The target is growth arrest and DNA-damage-inducible beta b, a GADD45-family protein from the pufferfish Takifugu. The site is a mostly helical surface where hydrophobic side chains lie among polar and charged ones.

Target sequence: LDLFLDQVDYFVDLTMTLEDLIGTGNRDKRLDPVSQALEELLVAAQRQDCLTLGVYESAKLMNVDPDSVVLCVLATDEEDEDDIALQIHFTLLQAFCCDNDVNILRLSGMRRLTQLLEDDAGVGTEPRDLHCILVTNPPVQPLQCQALQHVSSFCQESRGQNQWVPCLELQDR

Starting design, a 63-residue minibinder with three helices: PPSYIREMIYKAYRESGGDFEEFLERFAELLEEAAPEFDEEEQEEIEIYIKLVRHALKRLERQ

Computed backbone of the complex, before any changes:
């Protein structure tokens, strides 16, 4: 599996590796403002009906109307790393986003992500697939969120540093 | 993903012997072979995966 995934990493042209997170500490605090902006963006997008949730639903939208997508978020925790079908879906979406100039990032902190997007109804909620989240900008009622510019600039700056799929971590609060 | 897609991914992975290009080729073949056996909604889903896999194969040719 690891050798297969190494081929996948080469294929998508040097996505961020775990070694990019090894510096003087375990966490790069310079990314905290971007992670907070991402939290704001996801909350605003959900309230404005600008989220598409789920690996399949995201793949479908990406094939039908990729121009409507302003951000693709691939979220995992450690236990997901052995799920080859999920990793293949991520790989296919990453390749597509990179070739179509769709901003894309990888996200850790699934507990916080679940809490952040928790449905207010809460009662009897079915599990939602949060491994892939698309933020859209509909032509009729465009998404209103200033944090979108912050996240978009981060993705573009990362791309200029040859980090086409940067990694962020959401912190439990 | 849906269970039938997961089964095809695992089958393509096993048949590829761990080679990513052969995995993509085999996955596309399995998707195309399977499509007539599914209803119209499931065929649409399979076509989405075929497009994604074909895109990945084209990207490999450029590398």

All structures and binding effects here are predicted by computation, and none is measured in a laboratory. Each round mutates the parent sequence, meaning the best binder design so far.

## Round 1

Can the F20W variant out-bind the starting design? Yes, it is predicted to, and it becomes the parent sequence. On binder helix 2, Phe20 rests against target Phe4, Gln7, Val8 and Phe11. Tryptophan keeps these contacts and a backbone hydrogen bond to Gln7 while also reaching target Ile88 and Thr91. Its larger ring probably fills this mostly hydrophobic patch more completely.

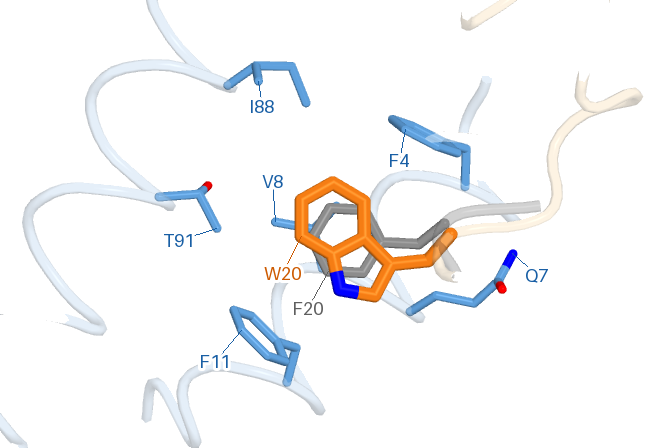
F20W, with the old side chain in gray, the new one in orange, and target Phe4, Gln7, Val8, Phe11, Ile88 and Thr91 in blue. Dashes in these pictures mark polar contacts in a single prediction; the text counts only contacts that most of the models share.

## Round 2

Does E47D compromise binding? No, predicted binding is about the same, and the parent sequence stays. Neither acid at this helix 3 position holds a target contact, so shortening the side chain seems to matter little.

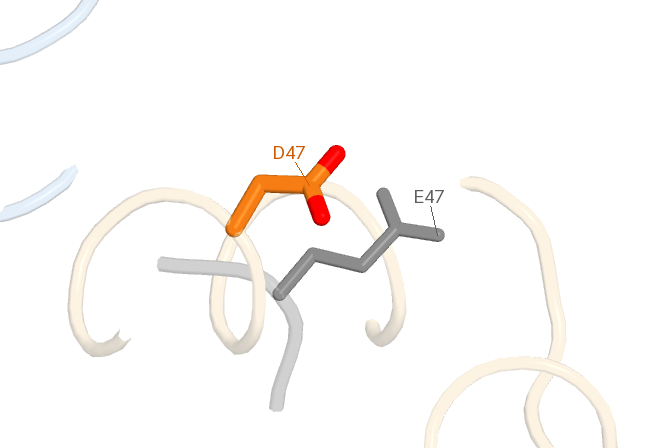
E47D, with no target residue near enough to draw.

## Round 3

Does R59Q bind less well than the parent sequence? Yes, it is predicted to bind far less well. Arg59, on binder helix 3, forms a salt bridge with target Asp99 and a hydrogen bond to the backbone of target Phe11. Glutamine still touches Phe11 and bonds to the backbone of target Ala95, but it is neutral. The lost charge pairing is the likely cost.

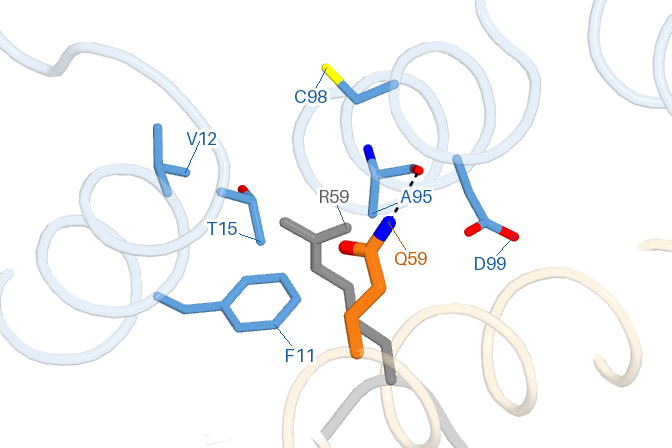
R59Q beside target Phe11, Thr15, Ala95 and Asp99.

## Round 4

Can A56V beat the parent sequence? No, its computed binding falls far short. Binder Ala56, on helix 3, lies against target Phe11. Valine adds contact with target Leu92, but binder Arg59 loses its hydrogen bond to Phe11, and binder Arg62 its salt bridge with target Asp99. The branched side chain may wedge the helix end away.

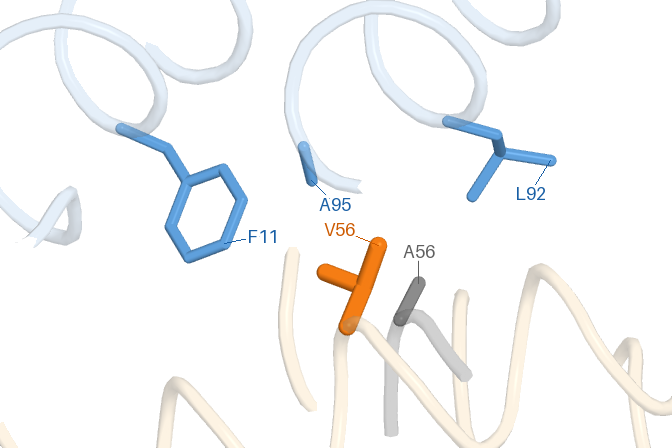
A56V among target Phe11, Leu92 and Ala95.

## Round 5

Does P2N weaken binding? It doesn't; predicted binding strengthens, and P2N joins F20W in the parent sequence. Neither proline nor asparagine in the binder's N-terminal loop makes a lasting target contact, so the contacts leave this gain unexplained.

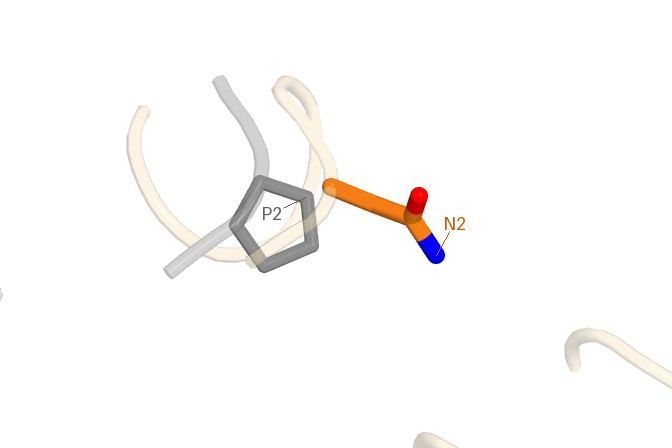
P2N, with no target residue within drawing range.

## Round 6

With Asn2 now in the binder, does R59Q bind less well than the parent sequence? Yes, modelled binding is weaker. Glutamine again trades the salt bridge with target Asp99 and the bond to target Phe11 for a bond to the backbone of target Ala95, supporting a preference for positive charge here.

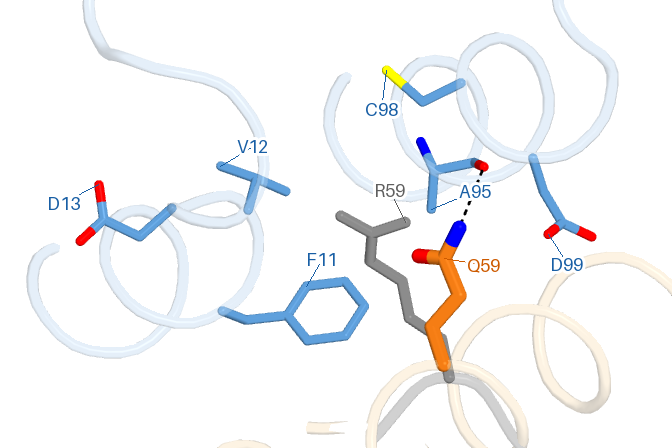
R59Q near target Phe11, Asp13, Ala95 and Asp99.

## Round 7

Can P1D+R6Y+R59Y+Q63E out-bind the parent sequence? No, it is predicted to fall short. Both tyrosines touch the target, but they cannot replace the arginines' salt bridges with target Asp83 and Asp99. Binder Asp1 also loses proline's contact with target His89, and binder Glu63 lacks the amide that bonded to the backbone of target Phe11. Any of these losses could contribute.

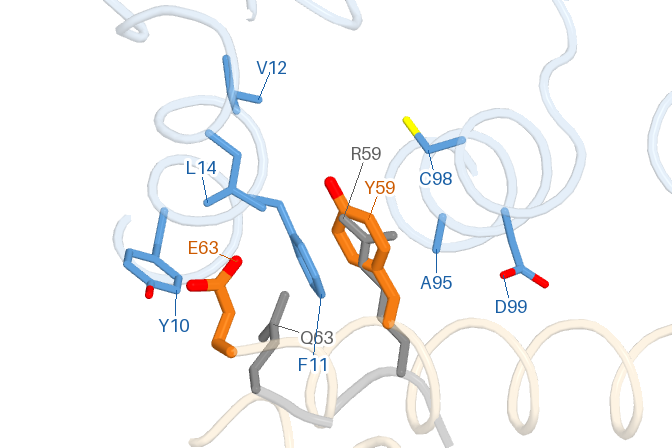
R59Y+Q63E with target Phe11, Leu14, Ala95, Cys98 and Asp99.

## Round 8

Does R6F+L24Q+E45S+K51E compromise binding? Yes, severely in the prediction, which finds no reliable bound arrangement. In the parent sequence, Arg6 pairs with target Asp83, Leu24 grazes target Leu92, and Glu45 and Lys51 touch target Tyr56 and Asn63, respectively. Losing these interactions may matter, but no single mutation can be blamed.

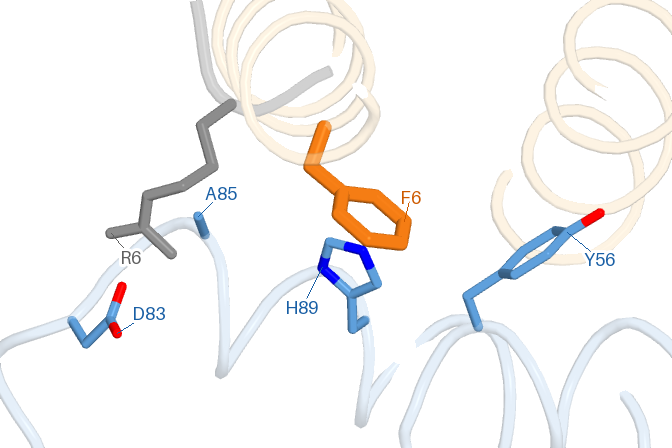
R6F laid onto the parent sequence's pose, near target Tyr56, Asp83, Ala85 and His89.

## Round 9

Does F23P bind more weakly than the parent sequence? Yes, computed binding is far weaker. Phe23, on binder helix 2, nestles against target Phe4 and Ile88. Proline keeps neither contact, the binder shifts, and its Tyr13 and Trp20 also leave Phe4. Besides removing the aromatic ring, proline may distort the helix, since it lacks a backbone NH.

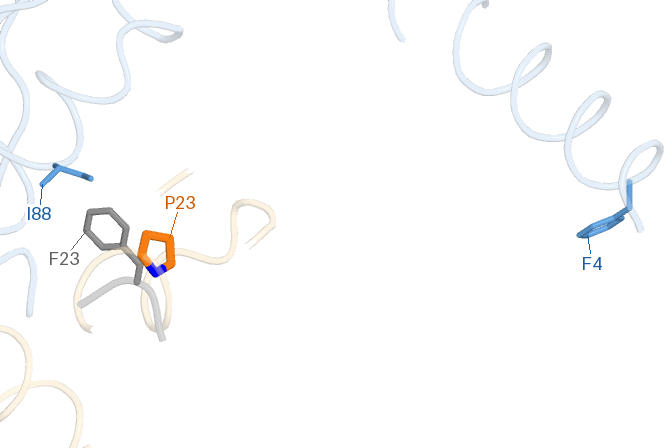
F23P facing target Phe4 and Ile88.

## Round 10

Can K51M out-bind the parent sequence? No, the prediction is a tie, so lysine stays. Methionine on binder helix 3 keeps lysine's contact with target Asn63 and adds target Phe96. Meanwhile, binder Ile9 and Trp20 lose touch with target Ile88, perhaps cancelling the gain.

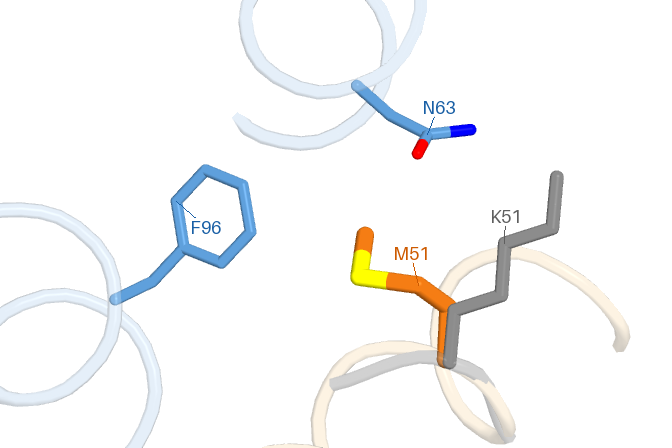
K51M beside target Asn63 and Phe96.

## Round 11

Does D19N impair binding? No, modelled binding is intact, though without a gain the mutation is not kept. Either residue in this binder loop only brushes target Phe4 and Gln7, suggesting that the charge contributes little.

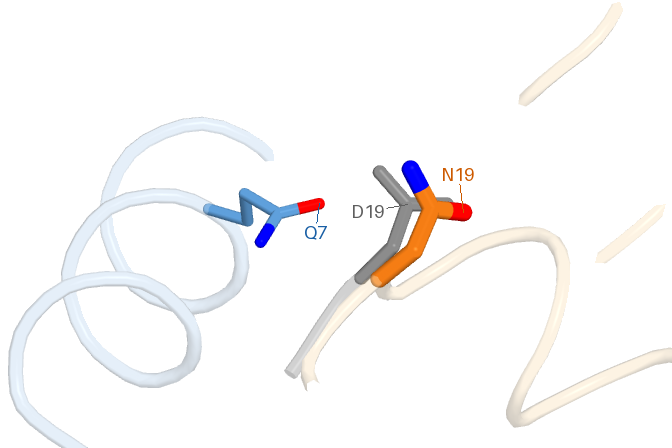
D19N near target Gln7.

## Round 12

Does D19E+E44S+Y49R+L60Q bind less well than the parent sequence? Yes, it is expected to bind far less well. On binder helix 3, Ser44 gives up the salt bridge with target Lys60. Arg49 still hydrogen-bonds to target His89 but loses tyrosine's packing, and polar Gln60 scarcely reaches target Phe11, which leucine leaned on. Binder Glu19 remains peripheral, so the helix 3 mutations are the likelier causes.

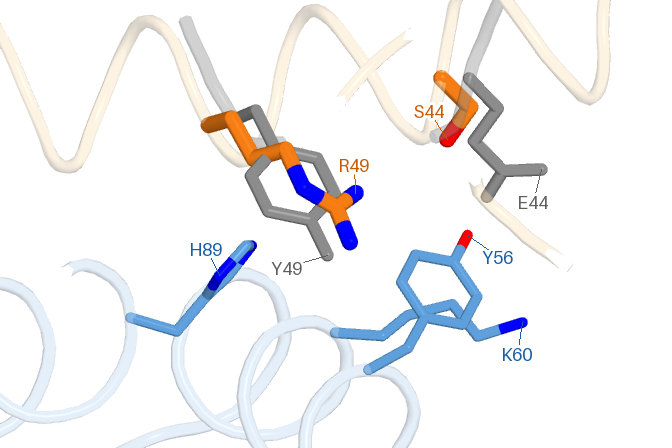
E44S+Y49R with target Tyr56, Lys60 and His89.

## Round 13

Can A56W outdo the parent sequence? No, predicted binding falls far short. Tryptophan extends beyond target Phe11 to Thr91, Leu92 and Ala95, yet binder Arg59 and Gln63 both lose their hydrogen bonds to the Phe11 backbone. As with valine, extra bulk seems to displace neighbouring polar interactions.

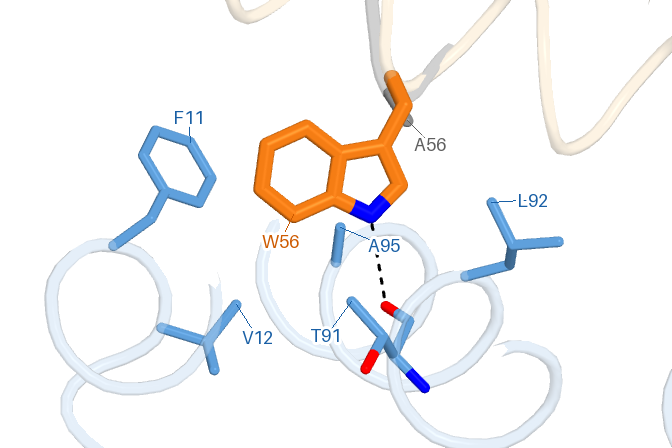
A56W among target Phe11, Thr91, Leu92 and Ala95.

## Round 14

Does R6D+W20F+I48G+Y49F compromise binding? It doesn't; computed binding strengthens, and all four mutations enter the parent sequence.

Binder Asp6 exchanges arginine's salt bridge with target Asp83 for hydrogen bonds to target Tyr56 and His89. Binder Asn2, Tyr4 and Ile5 now engage Tyr56 too. On helix 3, Gly48 surrenders isoleucine's packing, while Phe49 loses tyrosine's hydrogen bond to His89, stays against its ring and takes up target Tyr56 and Ala59. Removing isoleucine may make room for this rearrangement, although no mutation is tested separately here.

Binder position 20 returns to phenylalanine and loses target Ile88 and Thr91. Given round 1, the improvement may come despite that reversion.

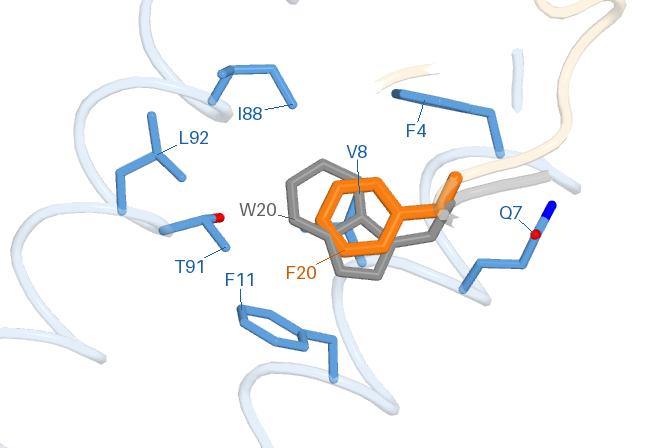
W20F with target Phe4, Gln7, Val8, Phe11, Ile88 and Thr91.

## Round 15

Does D6S+F23W+G48Q+L60Y bind less tightly than the parent sequence? Yes, it is predicted to bind far less tightly, with no trustworthy placement on the target. Serine replaces the binder carboxylate near target Tyr56 and His89, while the other mutations add bulk at the interface. Lost hydrogen bonds and crowding are both plausible.

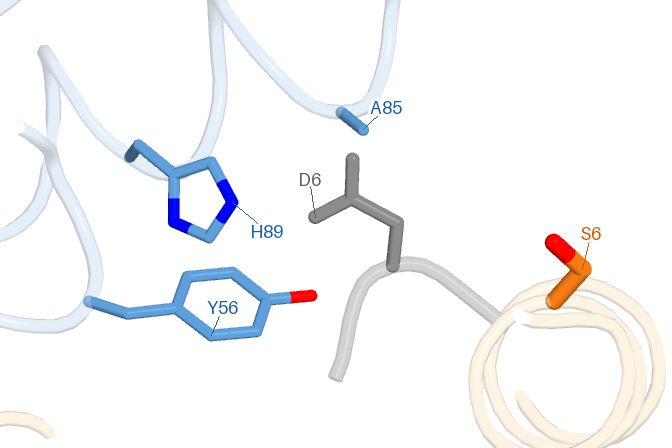
D6S overlaid on the parent sequence's pose, beside target Tyr56, Ala85 and His89.

## Round 16

Can F20M+F23G+L52Q+Q63D out-bind the parent sequence? No, modelled binding falls far short, and the bound arrangement is uncertain. Two binder rings that cover target Phe4 disappear. Binder Leu52, which meets target Ala59, Leu92, Leu93 and Phe96, turns polar, and binder position 63 loses its side-chain hydrogen-bond donor. Stripping so much hydrophobic surface probably contributes.

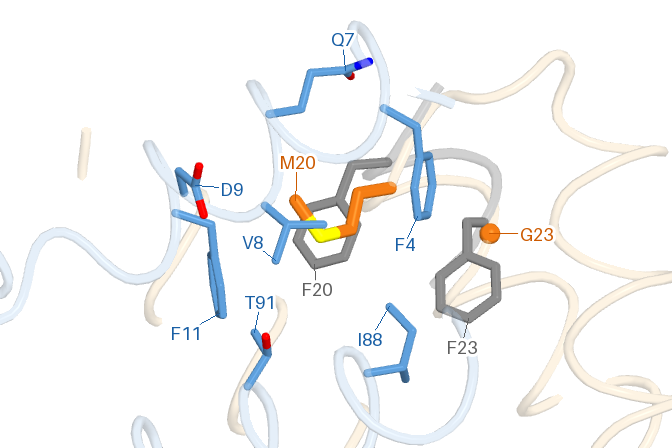
F20M+F23G placed on the parent sequence's pose, with target Phe4, Gln7, Val8, Phe11 and Ile88.

## Round 17

Does D6K+F23Y+E44R+L60I harm binding? Yes, predicted binding drops sharply. Binder Lys6 loses aspartate's hydrogen bonds to target Tyr56 and His89, and binder Tyr4 and Ile5 lose interactions with Tyr56. Binder Arg44 cannot form a salt bridge with target Lys60, although binder Glu41 supplies one. Tyr23 and Ile60 keep their target partners, making the two charge reversals the leading suspects.

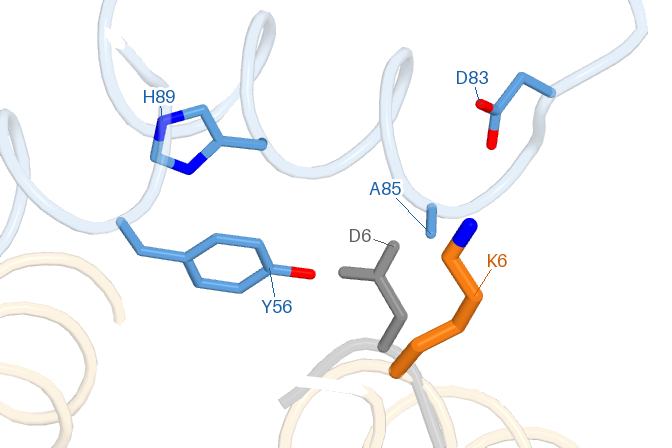
D6K near target Tyr56, Asp83, Ala85 and His89.

## Round 18

Does F23Q+F27Y+F49W+R59Q bind less well than the parent sequence? Yes, computed binding is far weaker. Binder Trp49 adds contacts with target Val55 and Leu92, and binder Tyr27 hydrogen-bonds to target His89. However, Gln23 loses target Ile88, Gln59 loses target Asp99, and binder helix 1 loses its backbone bonds to target Tyr56. R59Q, unfavorable on its own in earlier rounds, probably explains part of the drop.

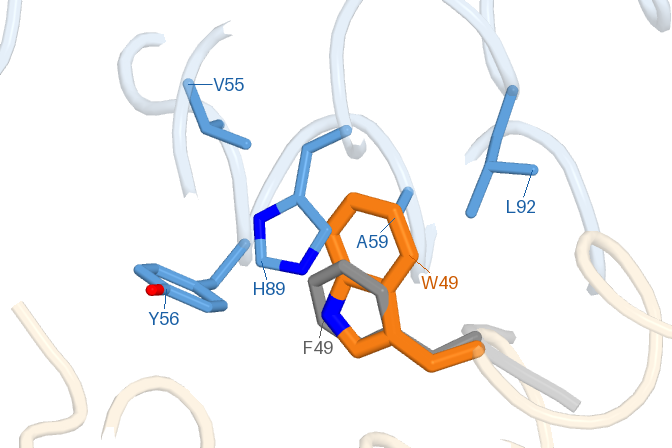
F49W among target Val55, Tyr56, Ala59, His89 and Leu92.

## What the target favors

The best design comes from round 14 and is predicted to bind far better than the start. With position 20 back at phenylalanine, its net mutations are P2N+R6D+I48G+Y49F.

Final sequence: PNSYIDEMIYKAYRESGGDFEEFLERFAELLEEAAPEFDEEEQEEIEGFIKLVRHALKRLERQ

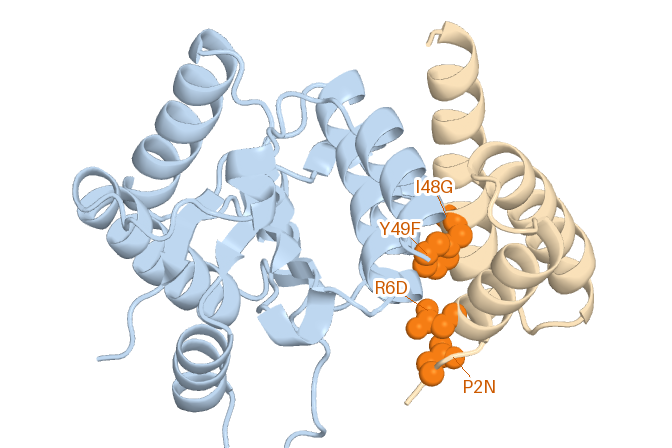
The final complex, with the target in pale blue, the binder in pale orange and side chains that differ from the start as orange spheres.

The predictions favor a hydrophobic centre bordered by well-placed polar groups. Aromatic rings at binder positions 20 and 23 cover target Phe4, Val8, Phe11 and Ile88. Position 20 accepts phenylalanine or tryptophan, with tryptophan ahead in the only direct comparison. Every variant replacing Phe23 fares far worse, though only proline is tested alone. Binder Phe49, Leu52 and Leu60 extend the nonpolar surface, and combinations that put arginine or glutamine at these positions do poorly.

At the edges, the clearest preference is for binder Arg59 opposite target Asp99. Combined mutations also point to binder Asp6 beside target Tyr56 and His89, Glu44 opposite target Lys60, and Gln63 at the backbone of target Phe11. Binder Asn2 helps for reasons that remain unclear, while Gly48 is supported only as part of its combination.

The predictions argue against enlarging binder Ala56, putting proline at position 23 or neutralizing Arg59. They favor added contact mainly when the surrounding interactions survive or are replaced by others.